Designing a nanobody against a TNT domain-containing protein from Pseudonocardiaceae

This site posed a mixed chemical problem: its strands and loops offered hydrophobic side chains to be covered, interspersed with backbone groups that need hydrogen-bond partners when buried. The structures and effects described here came from a computational model and have not been verified by experiment.

Target sequence: MELEPGTEIDRFGEDDGNLVYAVGTPFSERSLVPEWVERPYHAYRVRQPVQVLTGAAIPWFEQPGGGTAYLLPDAIGELVALGRLVEISGRDRPRG

Starting nanobody: EVQLVESGGGLVQPGGSLRLSCAASGFTISTYNMAWFRQAPGKEREFVAESSNDGTLNYGASVVGRFTMSRDDSKNTVYLQMNSLRAEDTAVYYCAAYAFFGPSGIRVYWGQGTLVTVSS

Residues are numbered sequentially along each chain, not by an antibody scheme. At the start, the nanobody's framework and CDR2 met the target around Met1 and the strand from Gln51 to Ala56, while CDR3 reached across to the loops bearing target Ser31 and Trp60. Every change was made in the nanobody, and each mutant was built on and compared with the current lead, initially the starting design.

The first mutant had leucine in place of Asn58 and tyrosine in place of Phe100, and predicted binding was greatly reduced. Asn58 in CDR2 had rested on target Met1, while Phe100 in CDR3 had nestled among target Leu19, Thr54, Gly55, Ala57, Ala69 and Leu71. No reliable binding arrangement emerged, and the two effects could not be separated.

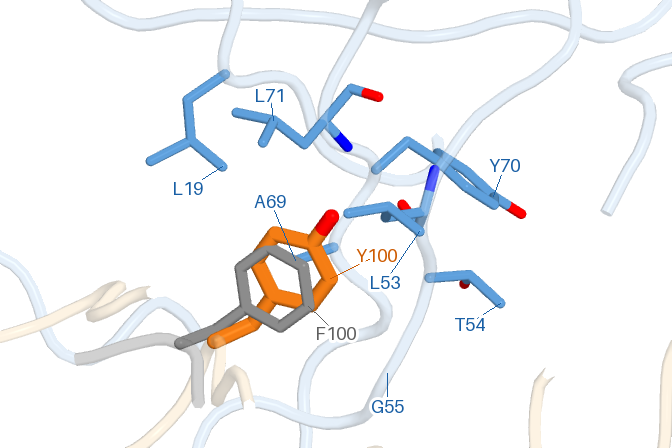
Tyrosine (orange) in place of Phe100 (gray), overlaid on the earlier pose, with target residues including Leu19, Ala69 and Leu71 in blue. The close-ups each come from a single predicted structure, whose polar contacts are dashed; the text follows the consensus of the predictions, so the two can differ.

With proline in place of Ser52 and methionine in place of Pro103, predicted affinity was higher, and this became the current lead. Proline in CDR2 still lay against target Thr54 but lacked serine's hydrogen bond to its backbone, and Tyr98 lost its bond there too. Methionine in CDR3 kept contact with target Val33 but not Trp60, while the nanobody's Ile106 gained target Leu19. Better nonpolar packing may have outweighed the losses, though neither change was tested alone.

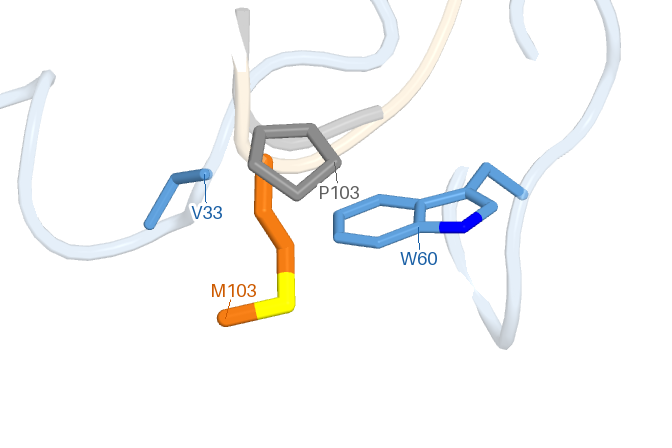
Methionine in place of Pro103, near target Val33 and Trp60.

Phenylalanine in place of Asn58, with valine in place of Gly102, had a strongly negative predicted effect. The old contact with target Met1 and Gly102's backbone hydrogen bond to target Ser31 gave way to an uncertain complex. Either added bulk could have been responsible.

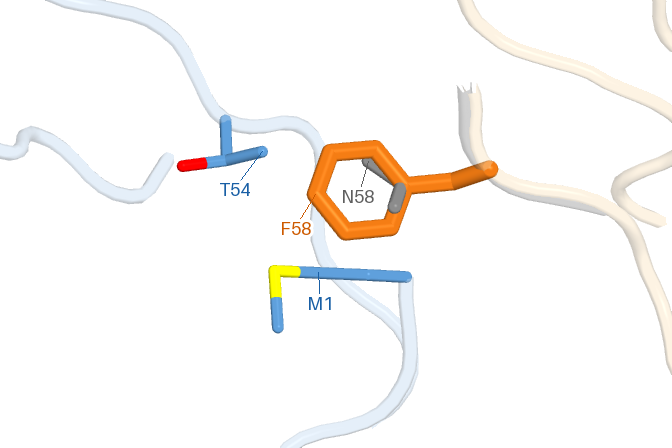
Phenylalanine in place of Asn58, overlaid on the earlier pose near target Met1 and Thr54.

Tyrosine in place of Gly102 gave much lower predicted affinity. It kept the bond to target Ser31 and added packing on target Val33 and Trp60, and other contacts were both gained and lost. These did not explain the drop; perhaps the loop needed glycine's backbone freedom.

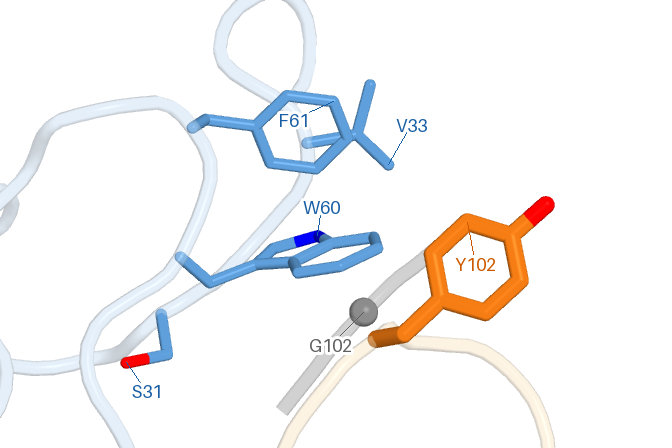
Tyrosine in place of Gly102, among target Ser31, Val33, Trp60 and Phe61.

Next came lysine in place of Tyr98 and alanine in place of Met103, and predicted binding was sharply reduced. The original CDR3 side chains had covered target Leu53 and Val33, respectively, and the mutant could not be placed reliably. A charged side chain and a very short one were plausibly poor covers for these hydrophobic residues.

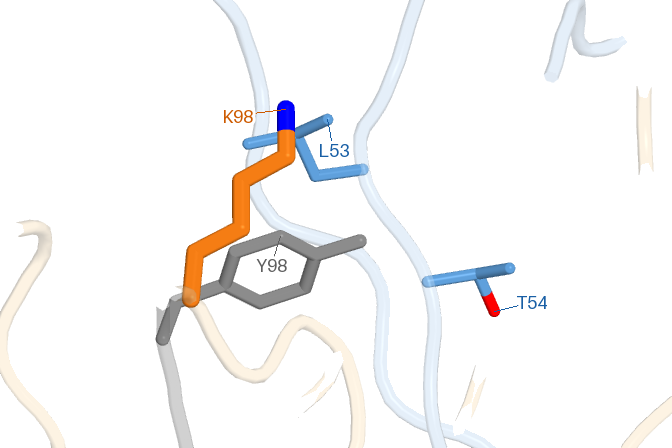
Lysine in place of Tyr98, overlaid on the earlier pose near target Leu53 and Thr54.

For glycine in place of Ala99 and tyrosine in place of Gly102, the predicted effect was strongly negative. Ala99 had only grazed target Ile58, and Gly102 had bonded to target Ser31. The new arrangement was uncertain, so loosening CDR3 nearby evidently did not rescue the tyrosine.

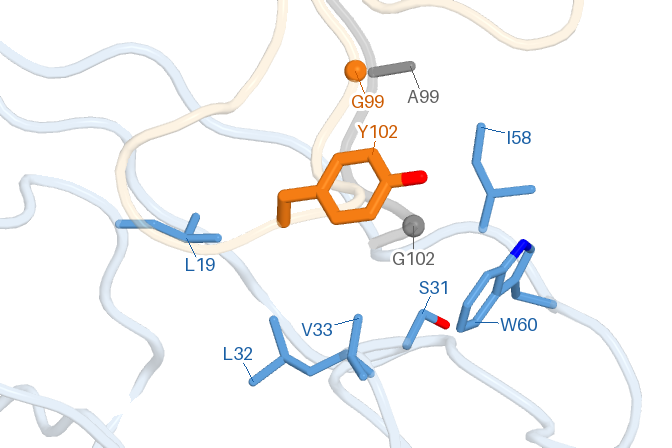
Glycine in place of Ala99 and tyrosine in place of Gly102, overlaid on the earlier pose near target Ser31, Ile58 and Trp60.

Isoleucine in place of Ala99, with aspartate in place of Ile106, improved predicted binding, and both were carried forward. The larger side chain at 99 now packed against target Ile58. Aspartate gave up isoleucine's packing on target Leu19 and Leu71, merely brushing them and Asn18. Burying target Ile58 was a plausible benefit, but the gain belonged to the pair.

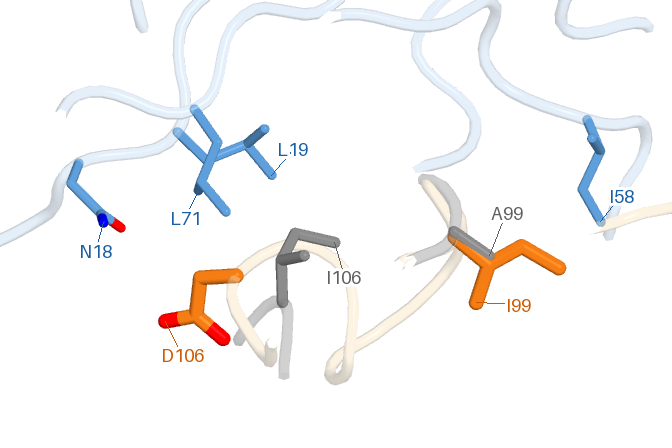
Isoleucine in place of Ala99 and aspartate in place of Ile106, near target Asn18, Leu19, Ile58 and Leu71.

Tyrosine in place of Phe100, now alone, made predicted affinity far lower. Phenylalanine had filled the hollow by target Leu19, Ala69 and Leu71, with its backbone bonded to target Ile58, whereas tyrosine yielded no dependable complex. The added hydroxyl probably lacked room or a polar partner there.

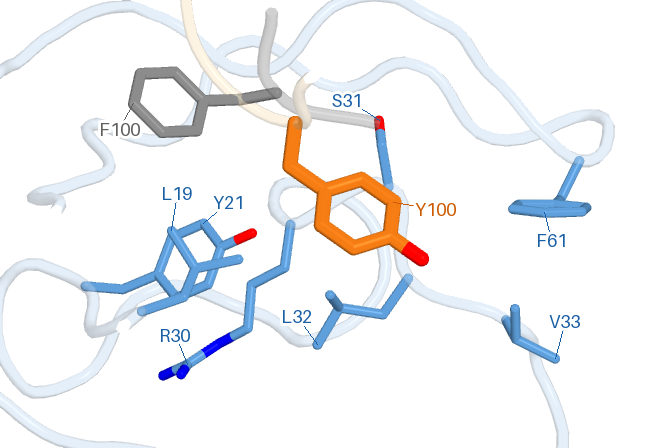
Tyrosine in place of Phe100, with target Leu19, Tyr21, Ser31 and Phe61.

Predicted binding was also much reduced by tryptophan in place of Tyr98. It still covered target Leu53 and added a hydrogen bond to the backbone of target Thr54, but the nanobody's Phe47 and Glu50 lost their packing on that leucine. The larger ring may have crowded out its neighbors.

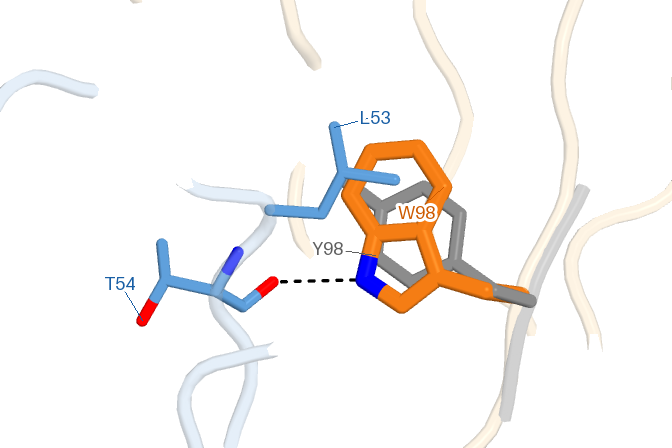
Tryptophan in place of Tyr98, beside target Leu53 and Thr54.

Methionine in place of Thr31 and glutamate in place of Asp106 had a large negative predicted effect. Thr31 in CDR1 had been at the fringe of target Ile58, and Asp106 at that of target Asn18, Leu19 and Leu71. Such light contacts did not explain why the modelled complex became unreliable.

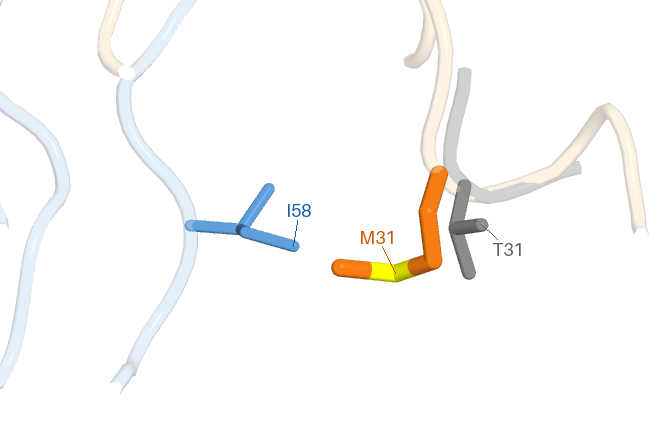
Methionine in place of Thr31, overlaid on the earlier pose near target Ile58.

With phenylalanine in place of Glu50 and isoleucine in place of Phe100, predicted affinity was much lower. Glu50 in CDR2 had hydrogen-bonded to the backbone of target Met1 and Thr54, which a phenyl ring cannot do, and isoleucine removed the flat ring from the hollow. Either could explain the lack of a credible arrangement.

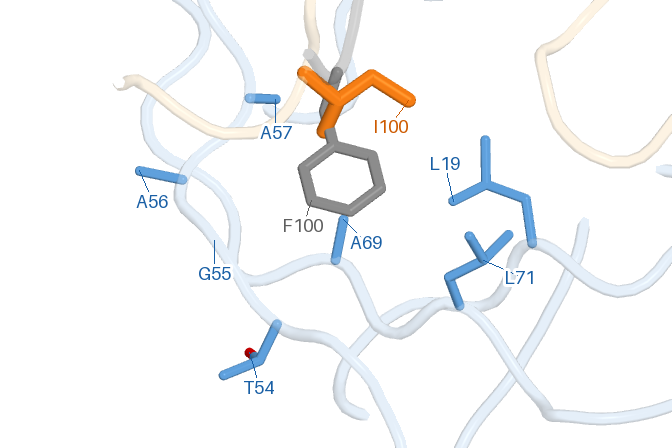
Isoleucine in place of Phe100, with target Leu19, Gly55, Ala69 and Leu71.

Leucine in place of Phe101 improved predicted binding and joined the current lead. Like phenylalanine, it packed on target Ile58 and Trp60, and the nanobody's Tyr98 regained its hydrogen bond to the backbone of target Thr54. The smaller hydrophobic side chain may have let CDR3 settle more comfortably.

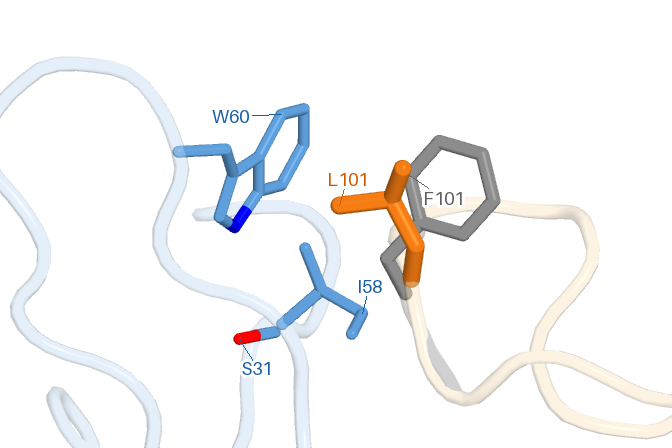
Leucine in place of Phe101, near target Ser31, Ile58 and Trp60.

The predicted effect of serine in place of Asn33 and tyrosine in place of Asn58 was strongly negative. Serine in CDR1 turned a marginal contact into a hydrogen bond with the backbone of target Thr54, and tyrosine reached that residue as well as target Met1. However, the nanobody shifted, taking Phe47 off target Leu53 and Phe100 off target Ala56, which may have cost more than was gained.

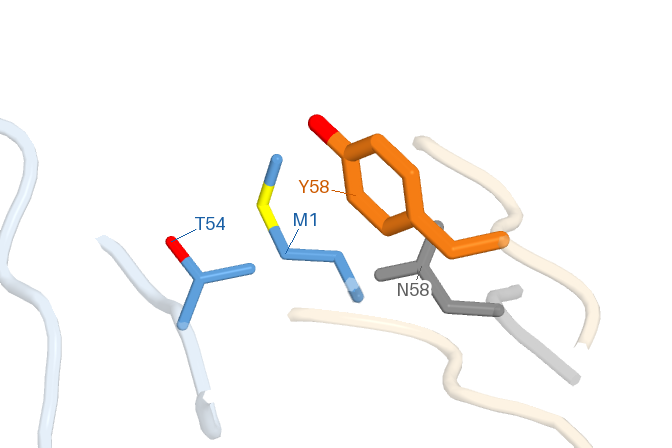
Tyrosine in place of Asn58, beside target Met1 and Thr54.

Aspartate in place of Glu50, with leucine in place of Phe100, greatly reduced predicted binding, and no convincing complex formed. Aspartate kept the charge but may have been too short to reach the backbone of target Met1 and Thr54, while leucine may have underfilled the hollow.

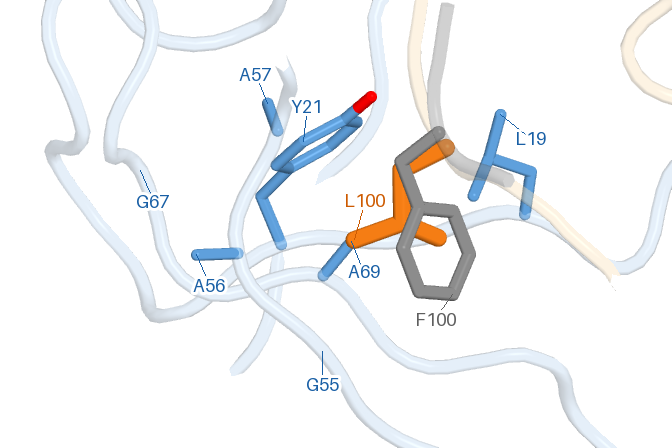
Leucine in place of Phe100, overlaid on the earlier pose near target Leu19, Gly55 and Ala69.

Predicted affinity was far lower with arginine in place of Pro52 and tyrosine in place of Ile99. Compact side chains had fitted against target Thr54 and Ile58, respectively. Their larger replacements may have clashed, though the arrangement was too uncertain to tell.

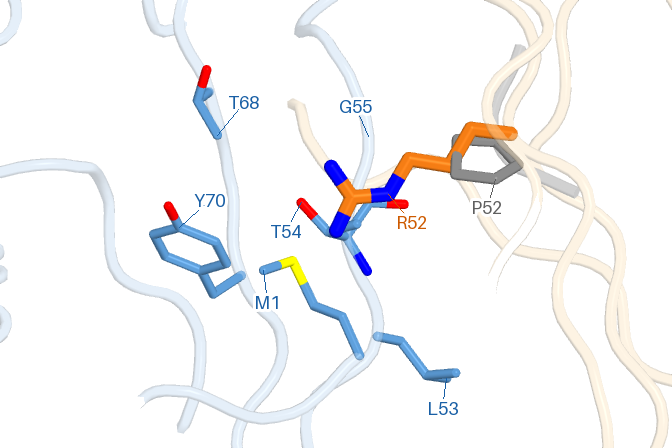
Arginine in place of Pro52, overlaid on the earlier pose near target Thr54, Gly55 and Tyr70.

Arginine in place of Pro52 by itself also had a strongly negative predicted effect, again without a trustworthy complex. This change was therefore sufficient alone, probably because a long, charged side chain did not fit where proline had met target Thr54.

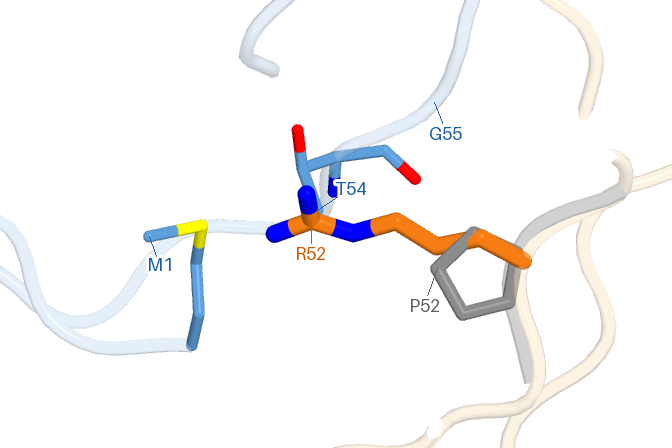
Arginine in place of Pro52, overlaid on the earlier pose near target Met1, Thr54 and Gly55.

Leucine in place of Thr31 and arginine in place of Gly105 left predicted binding much reduced. The originals had only skimmed the target, Thr31 at Ile58 and Gly105, in CDR3, at Leu19 and Leu71. The mutant found no reliable placement, possibly for lack of room at these edges.

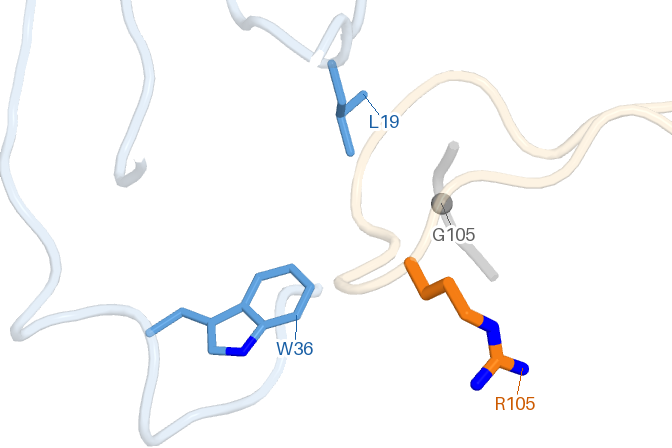
Arginine in place of Gly105, overlaid on the earlier pose near target Leu19 and Trp36.

With leucine in place of Gly105 and serine in place of Asp106, predicted affinity was much lower. Leucine packed on target Leu71, serine made no lasting contact, and CDR3 newly reached target Tyr21 and Trp36. Meanwhile Phe47, Tyr98 and Phe100 lost contacts with target Gln51, Thr54 and Ala56, respectively, suggesting that gains at the edge had disturbed the center.

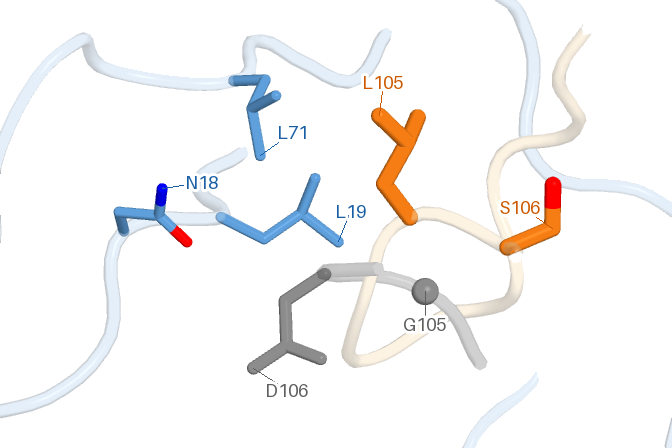
Leucine in place of Gly105 and serine in place of Asp106, near target Asn18, Leu19 and Leu71.

Isoleucine in place of Pro52, with arginine in place of Asn58, had a large negative predicted effect. The originals had rested on target Thr54 and Met1, and the mutant's position was unresolved. Both replacements were larger, so crowding was a possible cause.

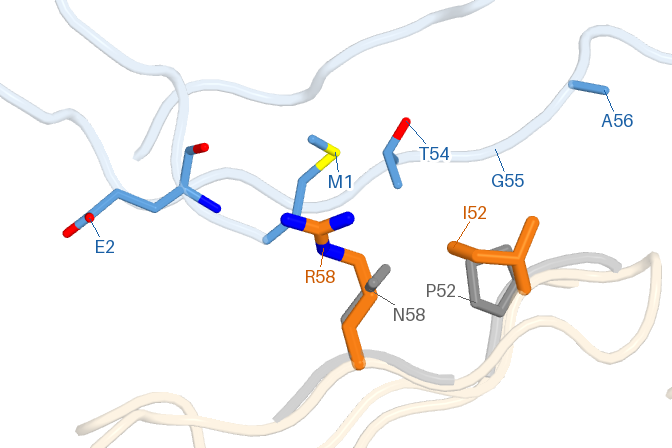
Isoleucine in place of Pro52 and arginine in place of Asn58, overlaid on the earlier pose near target Met1, Glu2 and Thr54.

The best design overall carried Pro52, Ile99, Leu101, Met103 and Asp106. Its predicted binding was greatly improved over the start, and its interface was modelled with confidence.

Final nanobody: EVQLVESGGGLVQPGGSLRLSCAASGFTISTYNMAWFRQAPGKEREFVAESPNDGTLNYGASVVGRFTMSRDDSKNTVYLQMNSLRAEDTAVYYCAAYIFLGMSGDRVYWGQGTLVTVSS

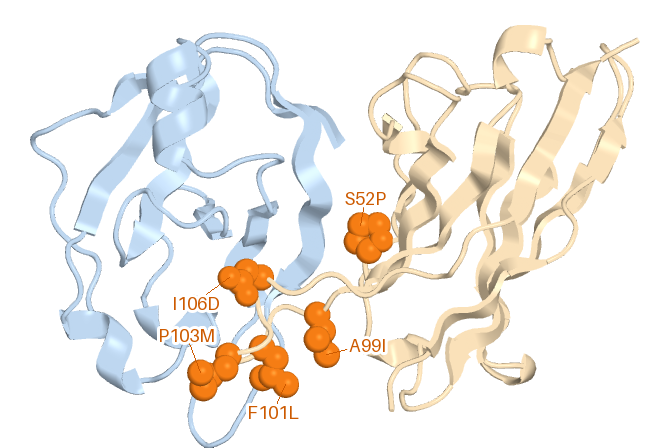
The final complex, with the target pale blue, the nanobody pale orange and the changed side chains as orange spheres.

For this target, the predictions favored phenylalanine at nanobody position 100, filling the hollow by target Leu19, Ala69 and Leu71. Around it they favored aliphatic side chains at 99 and 101 against target Ile58, with 101 also meeting Trp60, and glycine at 102 bonding to target Ser31. On the strand, Phe37, Phe47 and Tyr98 covered target Leu53, Glu50 supplied hydrogen bonds to the target backbone, and compact Pro52 and Asn58 met target Thr54 and Met1, although Glu50 and Asn58 were never changed alone.

The clearest things to avoid were a hydroxyl on the ring at 100, a larger ring at 98, bulk at 102 and arginine at 52. Enlarging 31, 58 or 105 also fared badly, though only tested in pairs. Extra contacts did not ensure higher predicted affinity, particularly when they came at the expense of existing packing along the target's strand.